Nanobody substitutions against an archaeal thiamine-binding protein

The target is a thiamine-binding protein domain-containing protein from Archaea.

Target sequence: MIIGEISTAPLDKGVHLHEYVKVAVSAIKNTGVKYKTSAMSTTFEAKDLDELLRVVRDAHNAIINLGSQRVYTIVKIDDRRDVDATMETKLGGL

Starting nanobody, numbered sequentially along the chain: QVQLQESGGGLVQAGGSLRLSCAASGTTYSILIMGWYRQAPGKEREFVATITSSGDTSYADSVKGRFTISRDNAKNTVYLQMNSLKPEDTAVYYCAVYVDTDDYERYWGQGTQVTVSS

All structures and binding changes here are computed, not measured, and reflect how a structure prediction model rates each variant's interface.

1. In CDR2, binder Ser54 hydrogen-bonds to target Glu19. What does Ser54 to Thr do? Prediction: It scores above the starting design and becomes the parent. Thr54 only grazes Glu19, while binder Ile33 gains a backbone hydrogen bond to Glu19 and contact with target Tyr20. Binder Asp56 loses its salt bridge to target Lys13. The benefit may come from the neighboring loops settling differently.

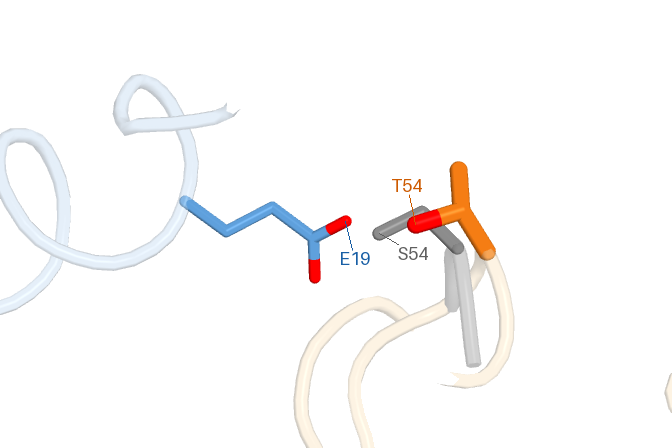
Ser54 to Thr beside target Glu19, with the old side chain gray, the new one orange and target residues blue. Here and below, any dashes link polar atoms that lie close in one sampled model; only those that persist from model to model count as bonds in the text.

2. In CDR1, binder Leu32 rests against target Glu19. How does Leu32 to Ser fare? Prediction: It is predicted to strengthen binding and is carried forward. Ser32 hydrogen-bonds to Glu19, and a hydroxyl probably suits this carboxylate better than a hydrocarbon does. Binder Tyr104 also reaches target Val23, though binder Ile33 and Tyr98 lose contact with target Tyr20 and Leu66, respectively.

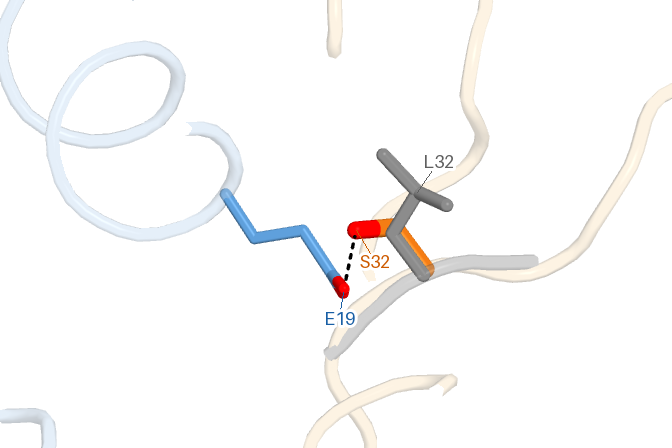
Leu32 to Ser, with target Glu19.

3. Binder Asp100, in CDR3, forms a salt bridge with target Lys22. What follows from Asp100 to Lys? Prediction: The variant scores about level with the parent, which stays. The bridge disappears and Lys100 just brushes target Glu19. New hydrogen bonds, from binder Asp102's backbone to Lys22 and binder Asp103 to target Tyr35, may offset this and other lost contacts.

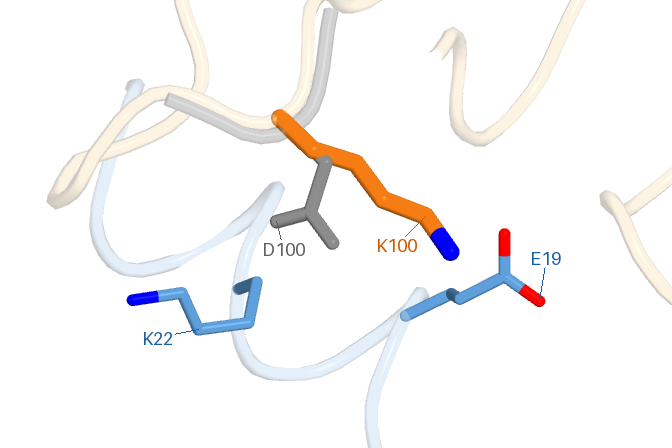
Asp100 to Lys, with target Glu19 and Lys22.

4. Binder Ser32 hydrogen-bonds to target Glu19, binder Thr57 grazes target Lys13, and binder Asp103 forms a salt bridge with target Lys29. What do Ser32 to His, Thr57 to Arg and Asp103 to Phe do together? Prediction: They score far below the parent and are dropped. His32 and Phe103 touch the same partners without the polar bonds, and Arg57 puts positive charge near Lys13. Any of these could contribute.

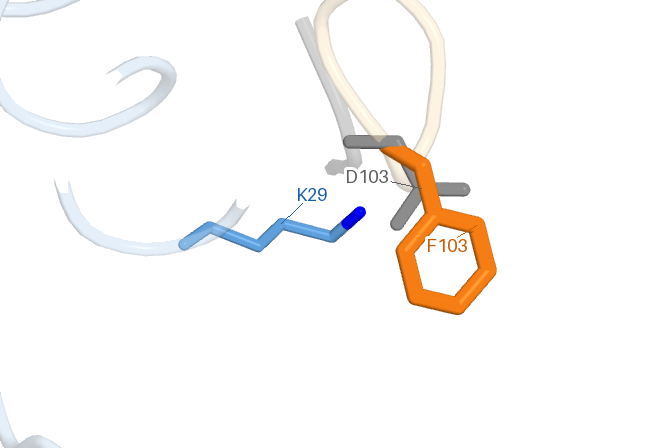
Asp103 to Phe, with target Lys29.

5. Binder Ile33 touches target Glu19 and Leu66, binder Thr50 touches Leu66 and hydrogen-bonds to its backbone, and binder Tyr98 lies against target Val23. What comes of Ile33 to Thr, Thr50 to Ile and Tyr98 to Asn? Prediction: The set is strongly disfavored by the calculation and discarded. The model cannot place the nanobody reliably. Trading away two nonpolar surfaces and Thr50's hydroxyl may undo the interface's center, though no single substitution can be blamed.

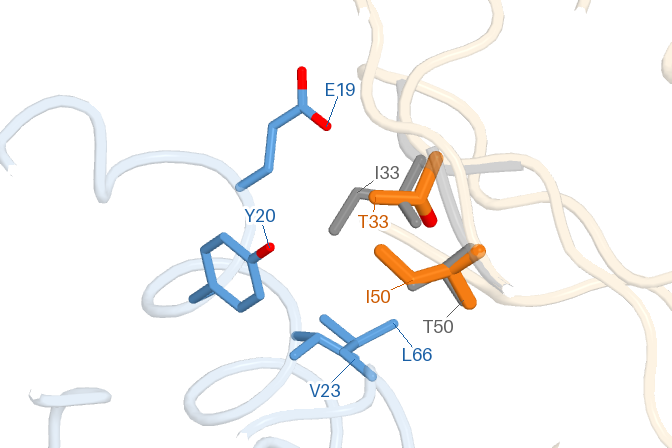
Ile33 to Thr and Thr50 to Ile, with target Glu19, Tyr20, Val23 and Leu66.

6. Binder Glu105, in CDR3, has no lasting contact with the target. Does Glu105 to Arg matter? Prediction: There is little change, and the parent is kept. Arg105 finds no partner either, which may explain the indifference to charge. Binder Asp103 loses its packing against target Lys29.

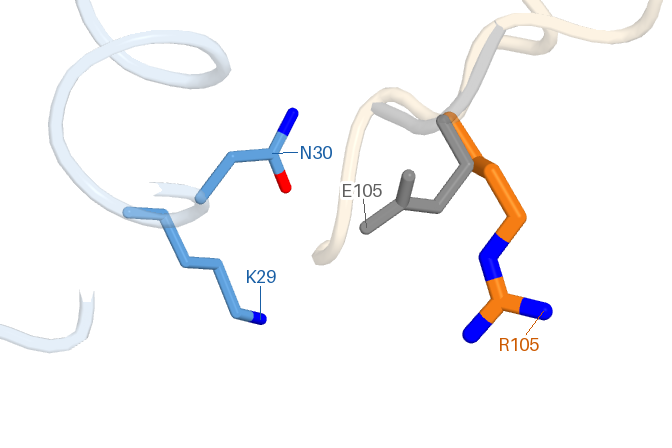
Glu105 to Arg, with target Lys29 and Asn30.

7. Binder Tyr98, in CDR3, lies against target Val23. What is the effect of Tyr98 to Phe? Prediction: The two score about alike, so Tyr98 remains. Phe98 keeps the contact, suggesting that the ring serves this nonpolar spot and the hydroxyl adds little.

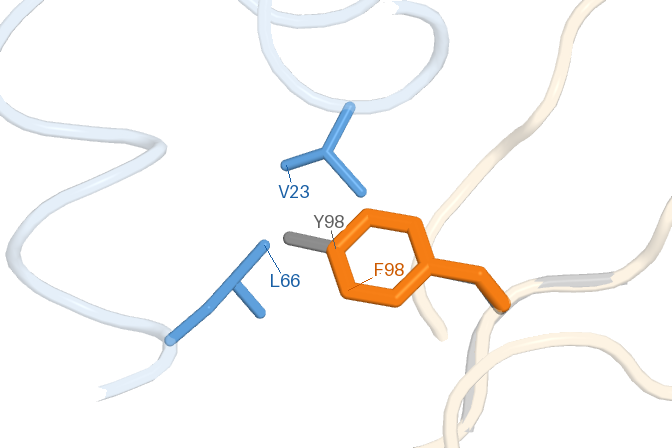
Tyr98 to Phe, with target Val23 and Leu66.

8. Binder Thr50, in CDR2, touches target Leu66 and hydrogen-bonds to its backbone. How does Thr50 to Leu compare? Prediction: It is predicted to weaken binding and is set aside. Leu50 touches target Tyr20 and Leu66 but cannot make the hydrogen bond. Binder Ile33 and Ser58 lose contact with target Leu66 and Gly67, respectively. New contacts with target Lys13 and His16 apparently cannot replace a small polar anchor.

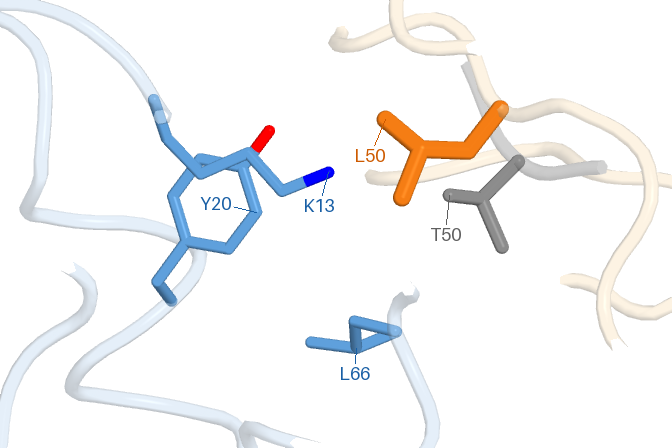
Thr50 to Leu, with target Lys13, Tyr20 and Leu66.

9. Binder Thr52, also in CDR2, sits against target Tyr20. What happens with Thr52 to Tyr? Prediction: The result is a large predicted loss, and Thr52 stays. Tyr52 touches target His16, Glu19 and Tyr20, hydrogen-bonding to the last. However, binder Ile33 and Ser53 lose their backbone bonds to Glu19, so the ring probably wedges its neighbors away.

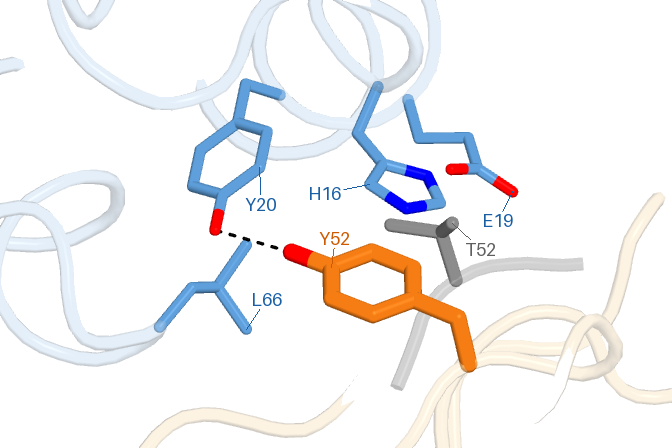
Thr52 to Tyr, with target His16, Glu19, Tyr20 and Leu66.

10. Binder Ser53 bonds to target Glu19 through side chain and backbone. Binder Thr57 grazes target Lys13, while binder Ser58 hydrogen-bonds to it and touches target Gly67. What do Ser53 to Tyr, Thr57 to Asn and Ser58 to Thr yield? Prediction: They are predicted to destabilize the complex greatly and are not kept. Thr58 preserves the serine's contacts and Asn57 has no regular partner. Tyr53 retains only the backbone bond to Glu19, a plausible cause that this trial cannot isolate.

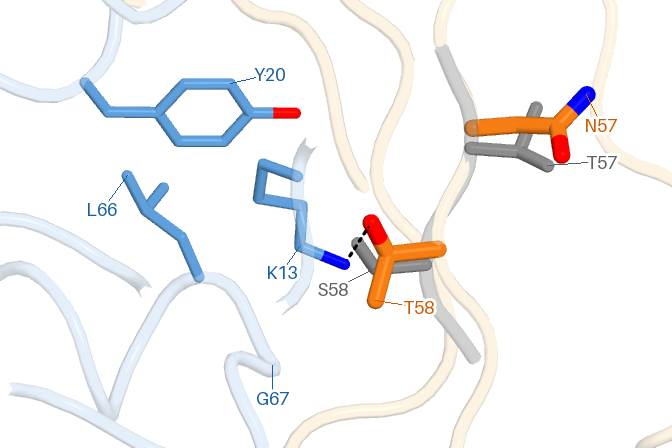
Ser58 to Thr and Thr57 to Asn, with target Lys13, Tyr20, Leu66 and Gly67.

11. Binder Asp103, in CDR3, touches target Lys29 and forms a salt bridge with it. What does Asp103 to Asn change? Prediction: The outcome is essentially neutral, leaving the parent in place. Asn103 still touches Lys29 and hydrogen-bonds to it, so an uncharged polar partner seems sufficient.

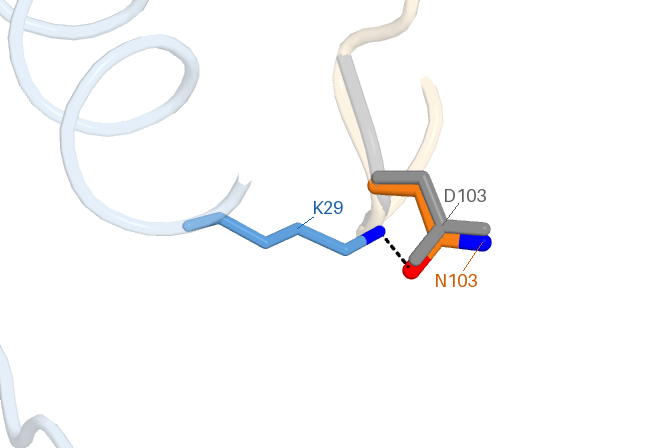
Asp103 to Asn, with target Lys29.

12. Binder Ser32 and Ile33 engage target Glu19, with Ile33 also touching target Leu66. Binder Tyr104 lies along target Lys22, Val23 and Ser26 and hydrogen-bonds to Glu19's backbone. How do Ser32 to Arg, Ile33 to Val and Tyr104 to Met fare? Prediction: They score far below the parent and go no further. No dependable binding arrangement emerges. Crowding at 32, reduced packing at 33 or the missing ring at 104 could each be responsible.

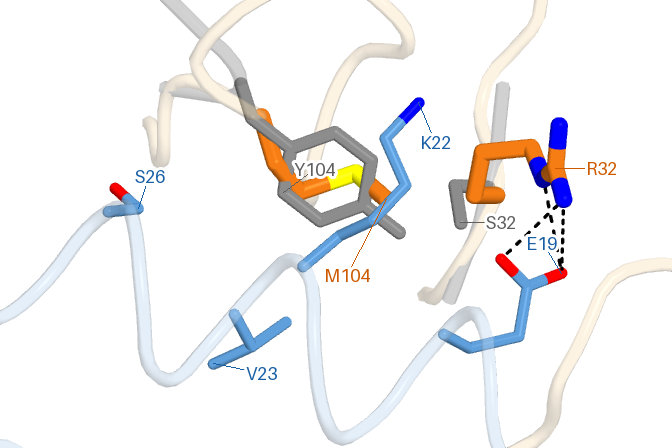
Tyr104 to Met and Ser32 to Arg, with target Glu19, Lys22, Val23 and Ser26.

13. Binder Ile33, in CDR1, touches target Glu19 and Leu66, and its backbone bonds to Glu19. What results from Ile33 to His? Prediction: The calculation strongly disfavors it, so Ile33 is retained. His33 touches target Glu19, Tyr20 and Leu66, but the backbone bond is gone. A flat polar ring probably fits beside Leu66 less well than a branched hydrocarbon.

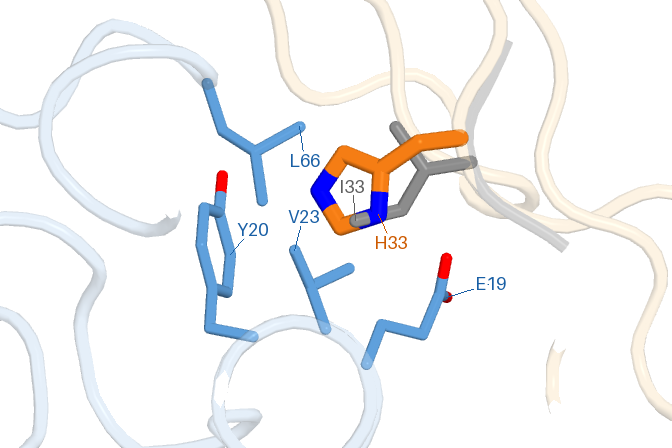
Ile33 to His, with target Glu19, Tyr20, Val23 and Leu66.

14. Binder Ser58, in CDR2, hydrogen-bonds to target Lys13 and touches target Gly67. What about Ser58 to Ala? Prediction: This is a predicted loss, and the parent stands. Ala58 still meets Gly67, which points to the missing bond with Lys13 as the cost.

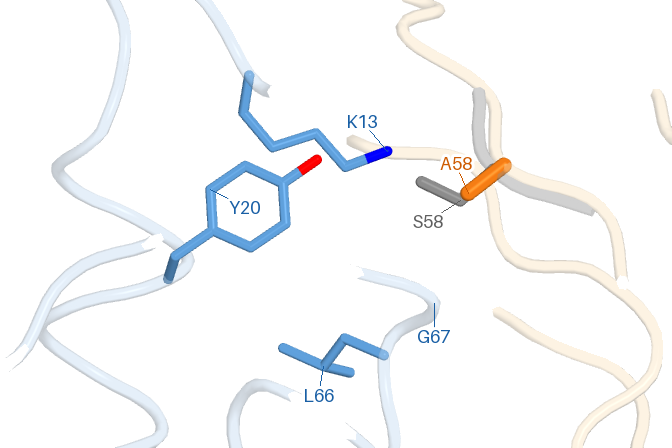
Ser58 to Ala, with target Lys13, Tyr20, Leu66 and Gly67.

15. In CDR3, binder Tyr104 lies along target Lys22, Val23 and Ser26, bonding to Ser26 and Glu19's backbone. Binder Glu105 and Arg106 have no persistent target partners. What do Tyr104 to Phe, Glu105 to Gln and Arg106 to Gln do? Prediction: Together they are predicted to stabilize the complex, giving a new parent. Phe104 gives up the Glu19 bond but keeps its backbone bond to Ser26 and contact with Lys22 and Val23. Gln105 hydrogen-bonds to target Ser26 and Asn30, while Gln106 stays unengaged. These new bonds may outweigh the losses, including binder Ile33's backbone bond, but the credit cannot be divided.

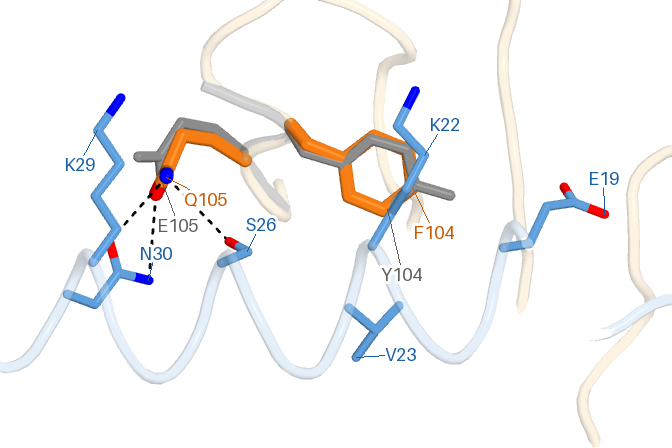
Tyr104 to Phe and Glu105 to Gln, with target Glu19, Lys22, Val23, Ser26, Lys29 and Asn30.

16. Binder Thr54, in CDR2, only grazes target Glu19. How does Thr54 to Gly compare? Prediction: It scores much like the parent, which is kept. Gly54 is just as peripheral, suggesting that the earlier gain here did not rely on contacts made by threonine itself.

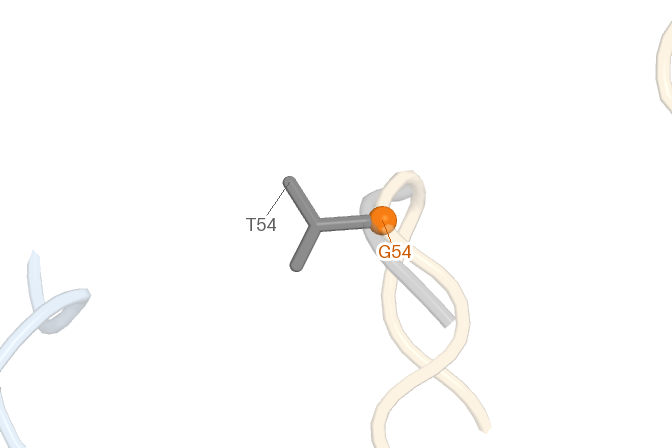
Thr54 to Gly, with no target residue near enough to draw.

17. Binder Ser32 hydrogen-bonds to target Glu19, binder Asp56 has no consistent partner, and binder Ser58 meets target Lys13 and Gly67. What follows from Ser32 to Arg, Asp56 to Gln and Ser58 to Glu? Prediction: A large predicted loss leaves the parent unchanged. The model finds no convincing placement. Although Arg32 and Glu58 would complement nearby target charges, they may be too long for these sites; their separate effects are unknown.

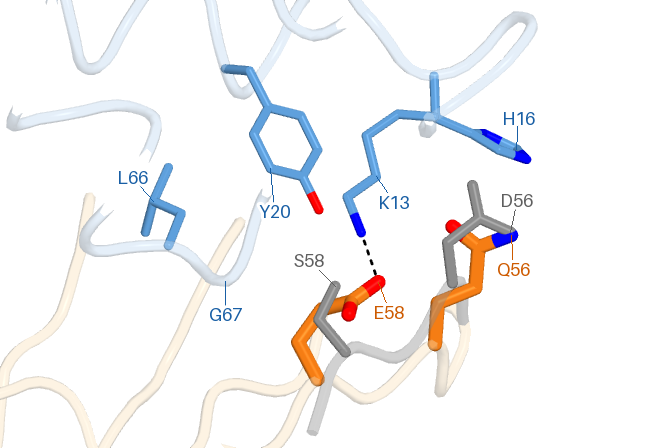
Ser58 to Glu and Asp56 to Gln, with target Lys13, His16, Tyr20, Leu66 and Gly67.

The best design comes from trial 15 and carries Leu32 to Ser, Ser54 to Thr, Tyr104 to Phe, Glu105 to Gln and Arg106 to Gln. It scores far above the start, with a confidently predicted interface.

Final sequence: QVQLQESGGGLVQAGGSLRLSCAASGTTYSISIMGWYRQAPGKEREFVATITSTGDTSYADSVKGRFTISRDNAKNTVYLQMNSLKPEDTAVYYCAVYVDTDDFQQYWGQGTQVTVSS

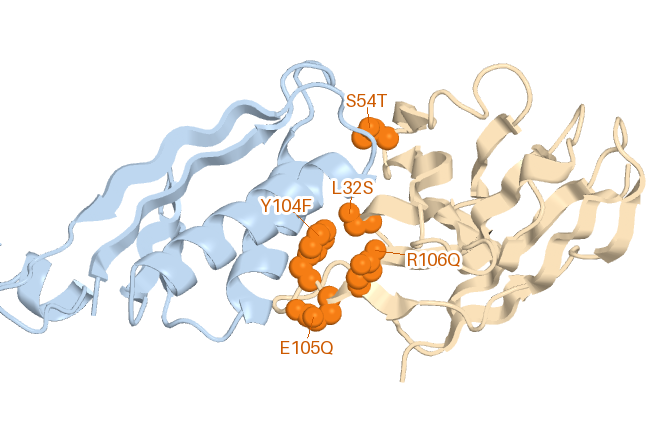
The final complex, with the target pale blue, the binder pale orange and side chains that differ from the start as orange spheres.

The predictions favor small hydroxyl-bearing binder residues at close polar sites: Ser32 and Ser53 for target Glu19, Thr50 for target Leu66's backbone, and Ser58 for target Lys13. They favor nonpolar Ile33 against target Tyr20 and Leu66, with compact Thr52 beside Tyr20. Binder framework residues Tyr37 and Phe47, never varied, meet the target from Asn65 to Gly67.

Along the target helix, the best design places aromatic rings at binder positions 98 and 104 against Val23, and Gln105 beside Ser26 and Asn30. Binder position 103 accepts Asp or Asn opposite target Lys29, position 100 tolerates charge reversal, and 54 accepts Thr or Gly. The calculations argue against bulk at 50 and 52, a polar ring at 33 and losing the hydroxyl at 58. Large residues at 32 and 53 are also suspect, though introduced only in combinations.